# Mutating a nanobody against an Mtc1 family protein

The target was a bacterial Mtc1 family protein.

Target sequence: MAWTWRFEKSDGTETEPALQPEEFPTQGDAESWIGEYWKELLEGGAAQVTLFEDSTKIYGPMSLQADGA

Starting nanobody, numbered sequentially along the chain: QVQLVESGGGLVQAGDSLRVSCAGSGFTFPGKGMGWFRQAPGKEREFVASIDLIENTNYADSVRGRFTISRDNAESMMYLQMNSLKPEDTAVYYCAAQKYYSEDYDSPSSYDYWGQGTQVTVSS

Folding the sequences together gives this model.
């Protein structure tokens, strides 16, 4: 199973992230990666992320922007 | 192997401040949703505060504006700063962590790992 992130601007359009992740073998690896790099992703123009297992949406979009942003 | 250990509880007067800490081991903090819950005698465990995998925070209405959750991922520590304490804040405070992200941040059932608790007593 491959765990991947979809990166979006705040209007929901897909965007090229500042960091291109590999596919992850586990959900925990994917979540650890986003927890490590979300600030850099936000600075690079990604506003929200959605998690997939293969082609199945698991959750999202999850906003990278703090309250009041 | 996952372990959460609370510390910093005690007896204080109404209006005082107190900071409780949660030391974690056996998992990496980046990417973990974590939270604080509390349980007073004769009551169910209730949500206090949460911090998610991208550092968004949520608070129970009864503590909003008085309590602040924070996390130091490099030190594997989570904190709850409690200001303007009231007698109704008296409880055992538990830290908790999710194995995988869940949007149900205020439900005890969405947390997989729990500490043993630290007692906070606020006298009038």
């Amino acid at each position: 199973m491959a765990w991947t992130w979809r990166f979006e601007k705040s209007d929901g359009t897909e965007t090229e992230p500042a960091l291109q992740p590999e596919e992850f073998p586990t959900q925990g690896d994917a979540e650890s990666w986003i927890g490590e790099y979300w600030k850099e992703l936000l600075e690079g123009g990604a506003a929200q992320v959605t998690l997939f297992e293969d082609s199945t949406k698991i959750y999202g979009p999850m906003s990278l922007q703090a309250d009041g942003a | 192997q996952v372990q959460l250990v609370e510390s910093g509880g005690g007896l204080v007067q109404a209006g005082d401040s107190l900071r409780v800490s949660c030391a974690g081991s056996g998992f990496t903090f980046p990417g973990k949703g974590m939270g604080w819950f509390r349980q007073a005698p004769g009551k169910e465990r209730e949500f206090v505060a949460s911090i998610d995998l991208i550092e968004n925070t949520n608070y129970a209405d009864s503590v909003r504006g008085r309590f602040t959750i924070s996390r130091d991922n490099a030190e594997s520590m989570m904190y709850l700063q409690m200001n303007s304490l009231k007698p109704e804040d008296t409880a055992v405070y538990y830290c908790a962590a999710q194995k995988y992200y869940s949007e149900d941040y205020d439900s005890p059932s969405s947390y997989d790992y729990w500490g043993q608790g630290t007692q906070v007593t606020v006298s009038s």

Every structure and binding outcome here was computed, and none was measured.

## L53Q/K99R

The nanobody's L53, in CDR2, rested against target E31 and M62, while K99 in CDR3 only grazed E31. What L53Q/K99R produced was far weaker predicted binding than the starting design. No reliable pose emerged. Polar glutamine may have suited the greasy methionine poorly, though K99R could also have contributed.

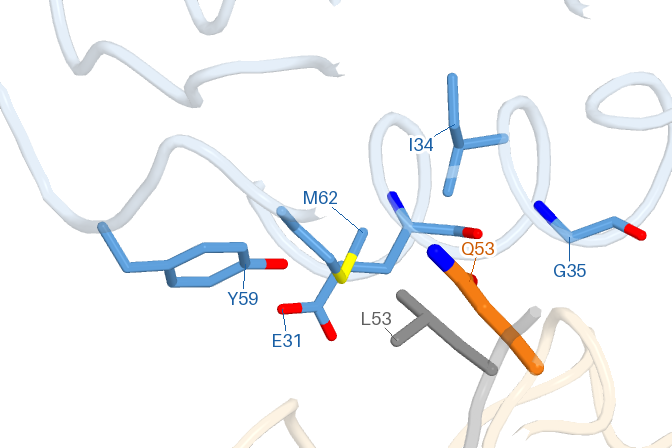
L53Q overlaid on the earlier pose near target E31, I34 and M62, with the old side chain gray, the new one orange and target residues blue. Each close-up shows one of several predicted models, with close polar atoms joined by dashes; only those that persist from model to model count as bonds in the text.

## Y100Q

Y100, in CDR3, lay against target Q27. When it became glutamine, predicted binding stayed about level, and the starting design was kept. Q100 still met Q27, suggesting that this contact did not need an aromatic ring.

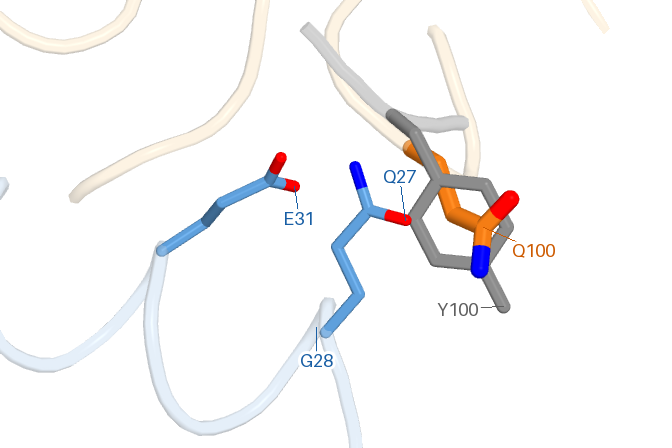
Y100Q beside target Q27, G28 and E31.

## G31D/Y100F

The nanobody's G31, in CDR1, brushed target E31, S32 and G35, and Y100 touched target Q27. The variant with G31D/Y100F was a weaker predicted binder than the start and could not be placed with confidence. Since position 100 had tolerated losing its tyrosine, suspicion fell on the aspartate, whose negative charge might repel target E31.

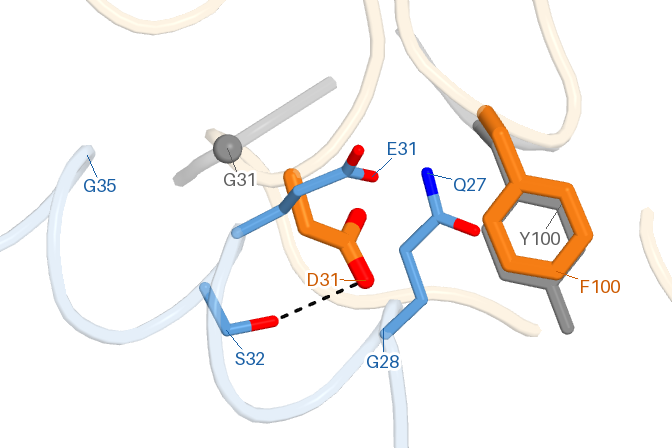
G31D/Y100F with target Q27, E31, S32 and G35.

## G31S/L53V

This pair changed G31, which skimmed the target helix, and L53, the partner of target E31 and M62. It produced a large drop in predicted binding, with no dependable pose. Serine adds a side chain where glycine had none, and valine has less reach than leucine, but their effects could not be separated.

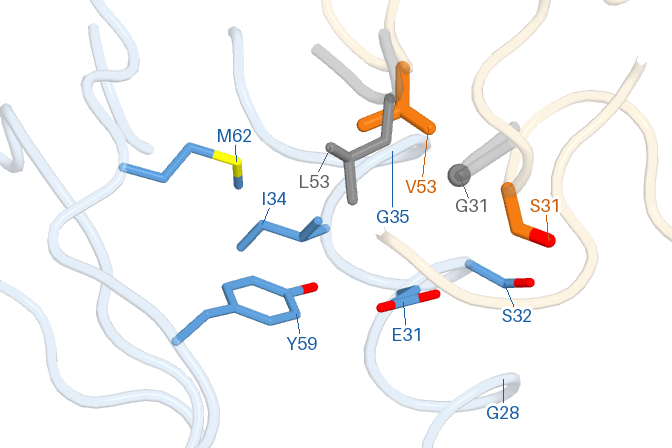
G31S/L53V laid onto the earlier pose near target E31, S32, G35 and M62.

## E55D/Y101L

E55 leaned on target W38. Y101 lay against target Y59 and M62, and its backbone hydrogen-bonded to target E31. With E55D/Y101L, predicted binding went down sharply from the start. The pose was uncertain, so it remained a guess whether the shorter aspartate fell short of W38 or leucine fitted poorly where the ring had been.

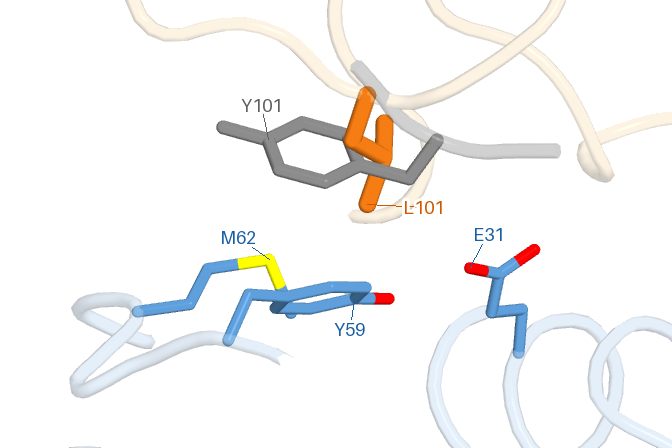
Y101L beside target E31, Y59 and M62.

## I54N/Y101N

I54 sat on target W38, M62 and L64, and Y101 on target Y59 and M62. The variant with asparagine at both positions was a far weaker predicted binder than the start. No convincing complex formed in the prediction, plausibly because small polar amides make poor covers for a hydrophobic surface.

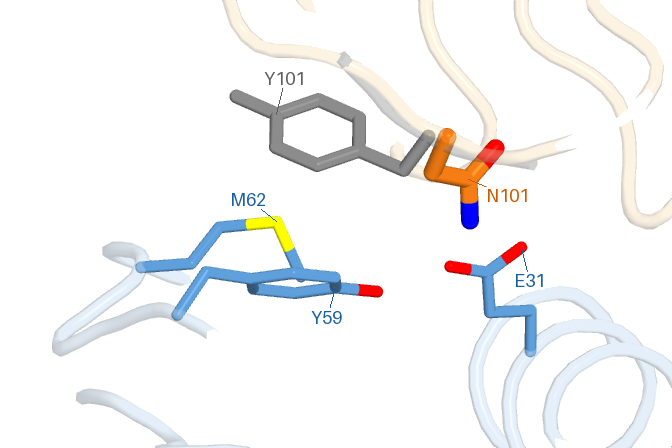
Y101N overlaid on the earlier pose with target E31, Y59 and M62.

## G31Y/Y101E

Here a bulky ring replaced G31 beside the target helix, and an acid replaced Y101 against target Y59 and M62. The result was much weaker modelled binding, without a trustworthy pose. Tyrosine may have crowded the helix, or glutamate may have been repelled by target E31.

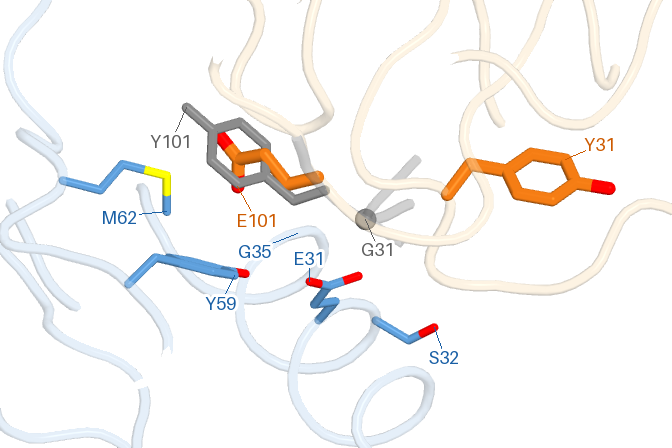
G31Y/Y101E laid onto the earlier pose near target E31, G35, Y59 and M62.

## L53R

This time L53, which touched target E31 and M62, was mutated alone. With arginine there, predicted binding fell far below the start. A salt bridge to E31 might have seemed possible, but no reliable pose supported one. The site probably could not accommodate such a long, charged side chain.

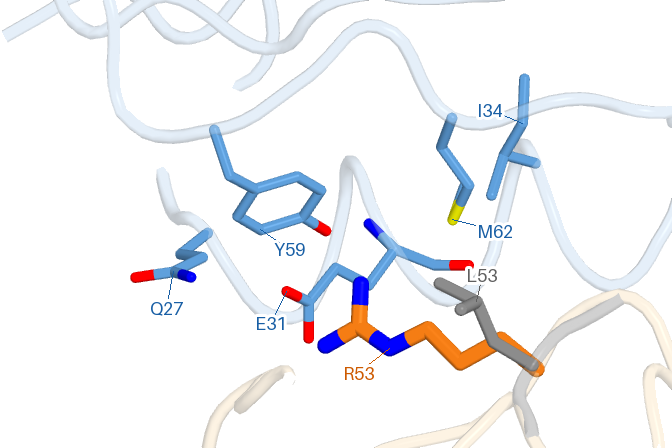
L53R overlaid on the earlier pose among target E31, I34, Y59 and M62.

## L53T/I54V

Between them, L53 and I54 covered target E31, W38, M62 and L64. The nanobody with L53T/I54V was a much weaker predicted binder than the start, and its placement was unresolved. Both side chains shrank and one gained a hydroxyl, which may have left the hydrophobic patch underfilled.

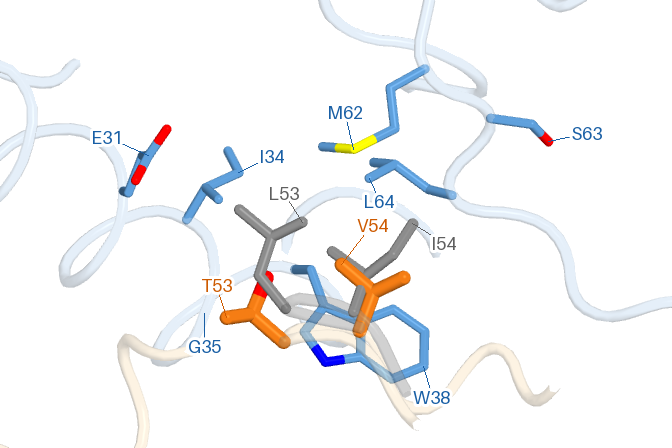
L53T/I54V laid onto the earlier pose near target E31, W38, M62 and L64.

## L53Q/I54M

The same two residues, which shared target M62, became glutamine and methionine. What this produced was another steep loss of predicted binding, leaving the start as the best design so far. No pose was dependable. Both variants containing L53Q had now fared badly, hinting that polarity was unwelcome there, although neither isolated it.

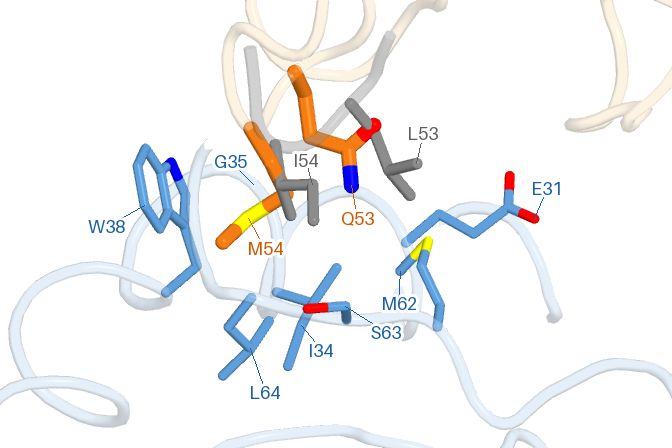
L53Q/I54M overlaid on the earlier pose near target E31, W38, M62 and L64.

## N56H

N56, in CDR2, made only glancing contact with target A66. When it became histidine, predicted binding went up, and N56H was carried forward. H56 hydrogen-bonded to the backbone of target Q65. The larger imidazole probably brought a polar group within better reach of this loop.

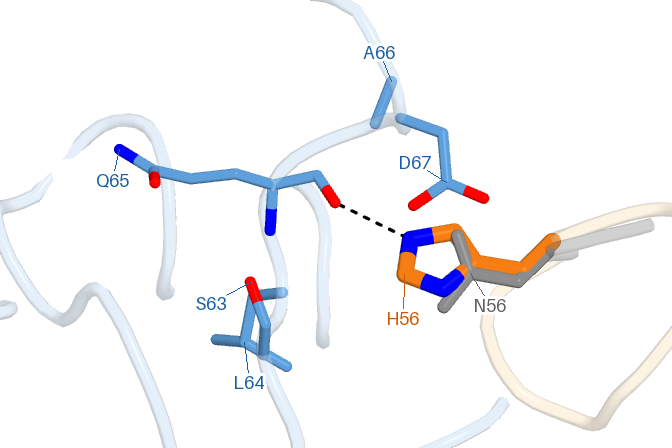
N56H along target S63, L64, Q65, A66 and D67.

## I54F/Y100N

In the N56H design, I54 touched target W38, M62 and L64, and Y100 touched target Q27. The variant with I54F/Y100N was a stronger predicted binder than the best design so far, and both mutations were kept.

F54 held the old contacts and also reached target I34 and V49, while N100 stayed on Q27 and added a hydrogen bond to target E31. Elsewhere, T28 gained a hydrogen bond to target S32, and E55 a salt bridge to target K39. L53 lost contact with target E31 and I34, but its backbone hydrogen-bonded to W38. The phenyl ring probably filled the hydrophobic patch better, though either mutation could have driven the gain.

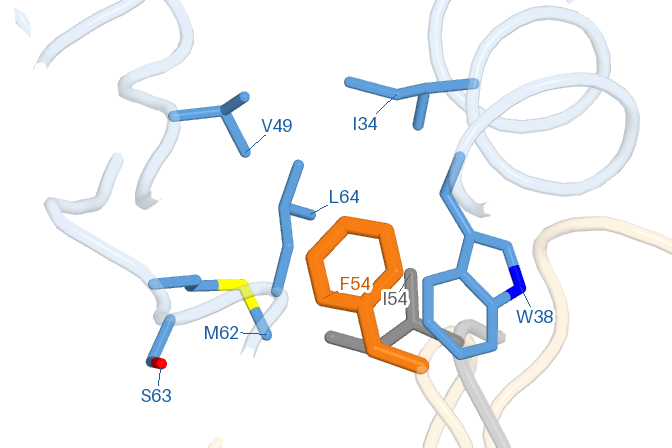
I54F among target I34, W38, V49, M62 and L64.

## T57N/Y101V

T57 made a backbone hydrogen bond to target D67. Y101 made one to target E31 and rested on target Y59 and M62. T57N/Y101V produced essentially unaltered predicted binding and was not adopted.

Both backbone bonds survived, and V101 lay against E31, Y59 and M62. The bond from T28 to target S32 disappeared, as did the contact of L53 with M62. A ring at 101 was apparently dispensable in this setting.

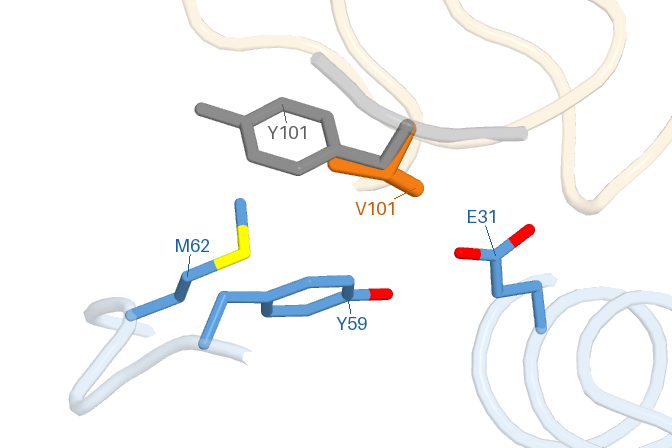
Y101V beside target E31, Y59 and M62.

## T28H/L53V

T28, in CDR1, hydrogen-bonded to target S32, while L53 touched target M62 and bonded to target W38 through its backbone. With T28H/L53V, predicted binding rose, making this the best design so far.

H28 settled against S32 and hydrogen-bonded to target E36, which the nanobody's P30 no longer touched. V53 gave up M62 but kept the backbone bond. L53V had earlier been part of a large loss, so perhaps G31S caused that loss, or F54 had since made leucine's reach unnecessary. The new histidine bond was a plausible source of the gain, but T28H was never tried alone.

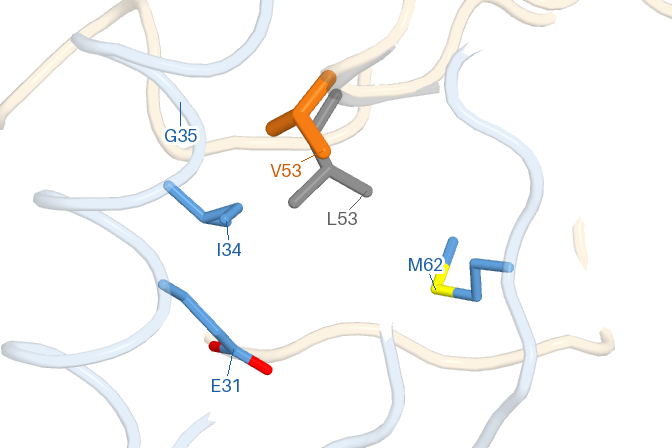
L53V near target E31, I34, G35 and M62.

## F54I

F54, which contacted target I34, W38, V49, M62 and L64, was returned to isoleucine. This variant was a far weaker predicted binder than the best design so far, so F54 stayed.

I54 reached only W38 and L64. H56 also lost its packing against target S63 and D67, and T57 lost its backbone bond to D67. This single mutation isolated the value of the ring, which seemed both to fill the patch and to hold the rest of CDR2 against the target loop.

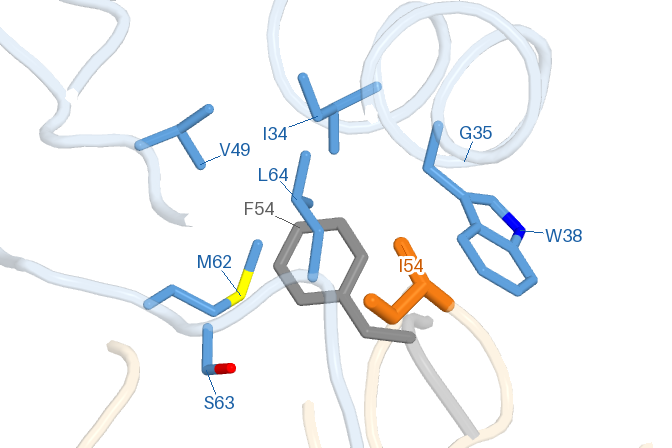
F54I among target I34, W38, V49, M62 and L64.

## V53G/H56Y

V53 bonded through its backbone to target W38. H56 lay against target S63 and D67 and bonded to the backbone of target Q65. What V53G/H56Y produced was far weaker predicted binding, and it was set aside. With no reliable pose, the cause was uncertain: glycine may have loosened CDR2, or tyrosine may have been too long to reproduce histidine's bond.

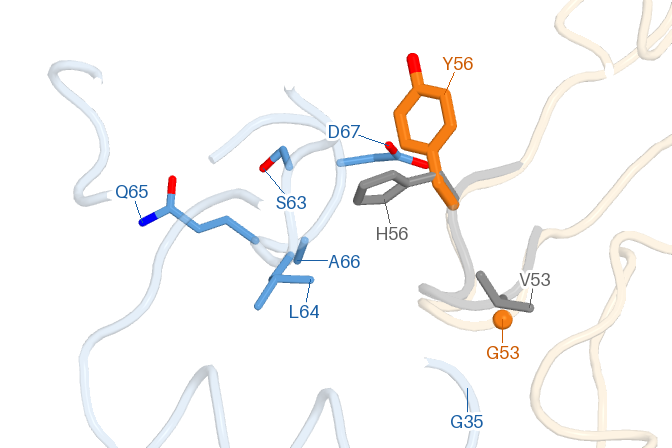
V53G/H56Y laid onto the earlier pose near target G35, S63, Q65 and D67.

## N100D/Y101R

N100 touched target Q27 and hydrogen-bonded to target E31, while Y101 covered target Y59 and M62. With N100D/Y101R, predicted binding dropped steeply, and neither mutation was kept.

D100 still touched Q27, but it placed a negative charge near E31 where the hydrogen bond had been. R101 retained the tyrosine's contacts, including the backbone bond to E31. Repulsion between the acids was the likeliest explanation, though arginine's charge on a hydrophobic surface may have added to it.

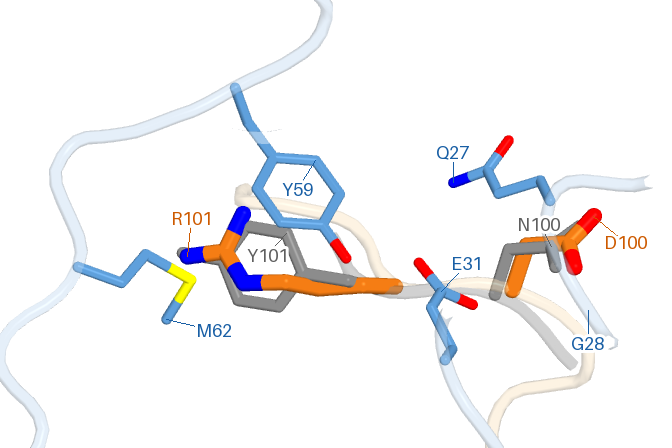
N100D/Y101R with target Q27, E31, Y59 and M62.

## T28H/L53V/I54F/N56H/Y100N

The best design overall carried these five mutations. It was predicted to bind far better than the start, with a confidently modelled interface.

Final sequence: QVQLVESGGGLVQAGDSLRVSCAGSGFHFPGKGMGWFRQAPGKEREFVASIDVFEHTNYADSVRGRFTISRDNAESMMYLQMNSLKPEDTAVYYCAAQKNYSEDYDSPSSYDYWGQGTQVTVSS

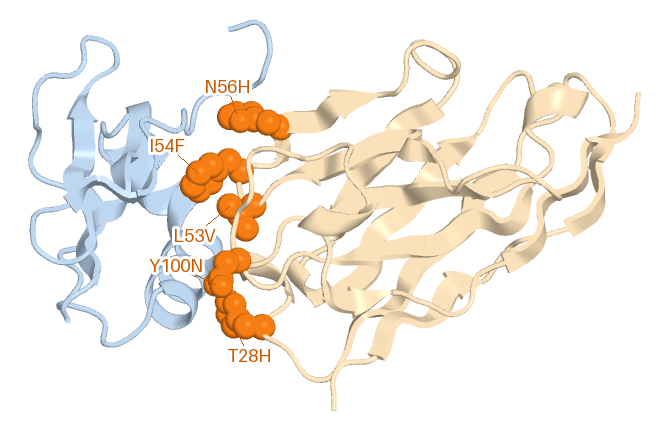
The whole final complex, with the target pale blue, the nanobody pale orange and side chains that differ from the start as orange spheres.

## What this target wants from a binder

The predictions most clearly favored phenylalanine at nanobody position 54, spanning target I34, W38, V49, M62 and L64. Beside it, they favored a modest aliphatic residue at 53, either leucine or, in the final setting, valine. P30 rested on target G35, and Y101 covered target Y59 and M62, where valine also served in one paired variant.

Around this core, the favored contacts were largely polar. H56 bonded to the backbone of target Q65, and E55 paired with target K39 while resting on W38. H28 and N100 offered hydrogen bonds to target E36 and E31, although each arrived with another mutation. The backbones at 53, 57 and 101 added bonds to target W38, D67 and E31.

The predictions argued directly against arginine at 53 and against shrinking F54 to isoleucine. Paired mutations gave less certain warnings against polar residues or glycine at 53, against replacing the nanobody's G31, and against putting an acid at 31, 100 or 101, close to the target's E31.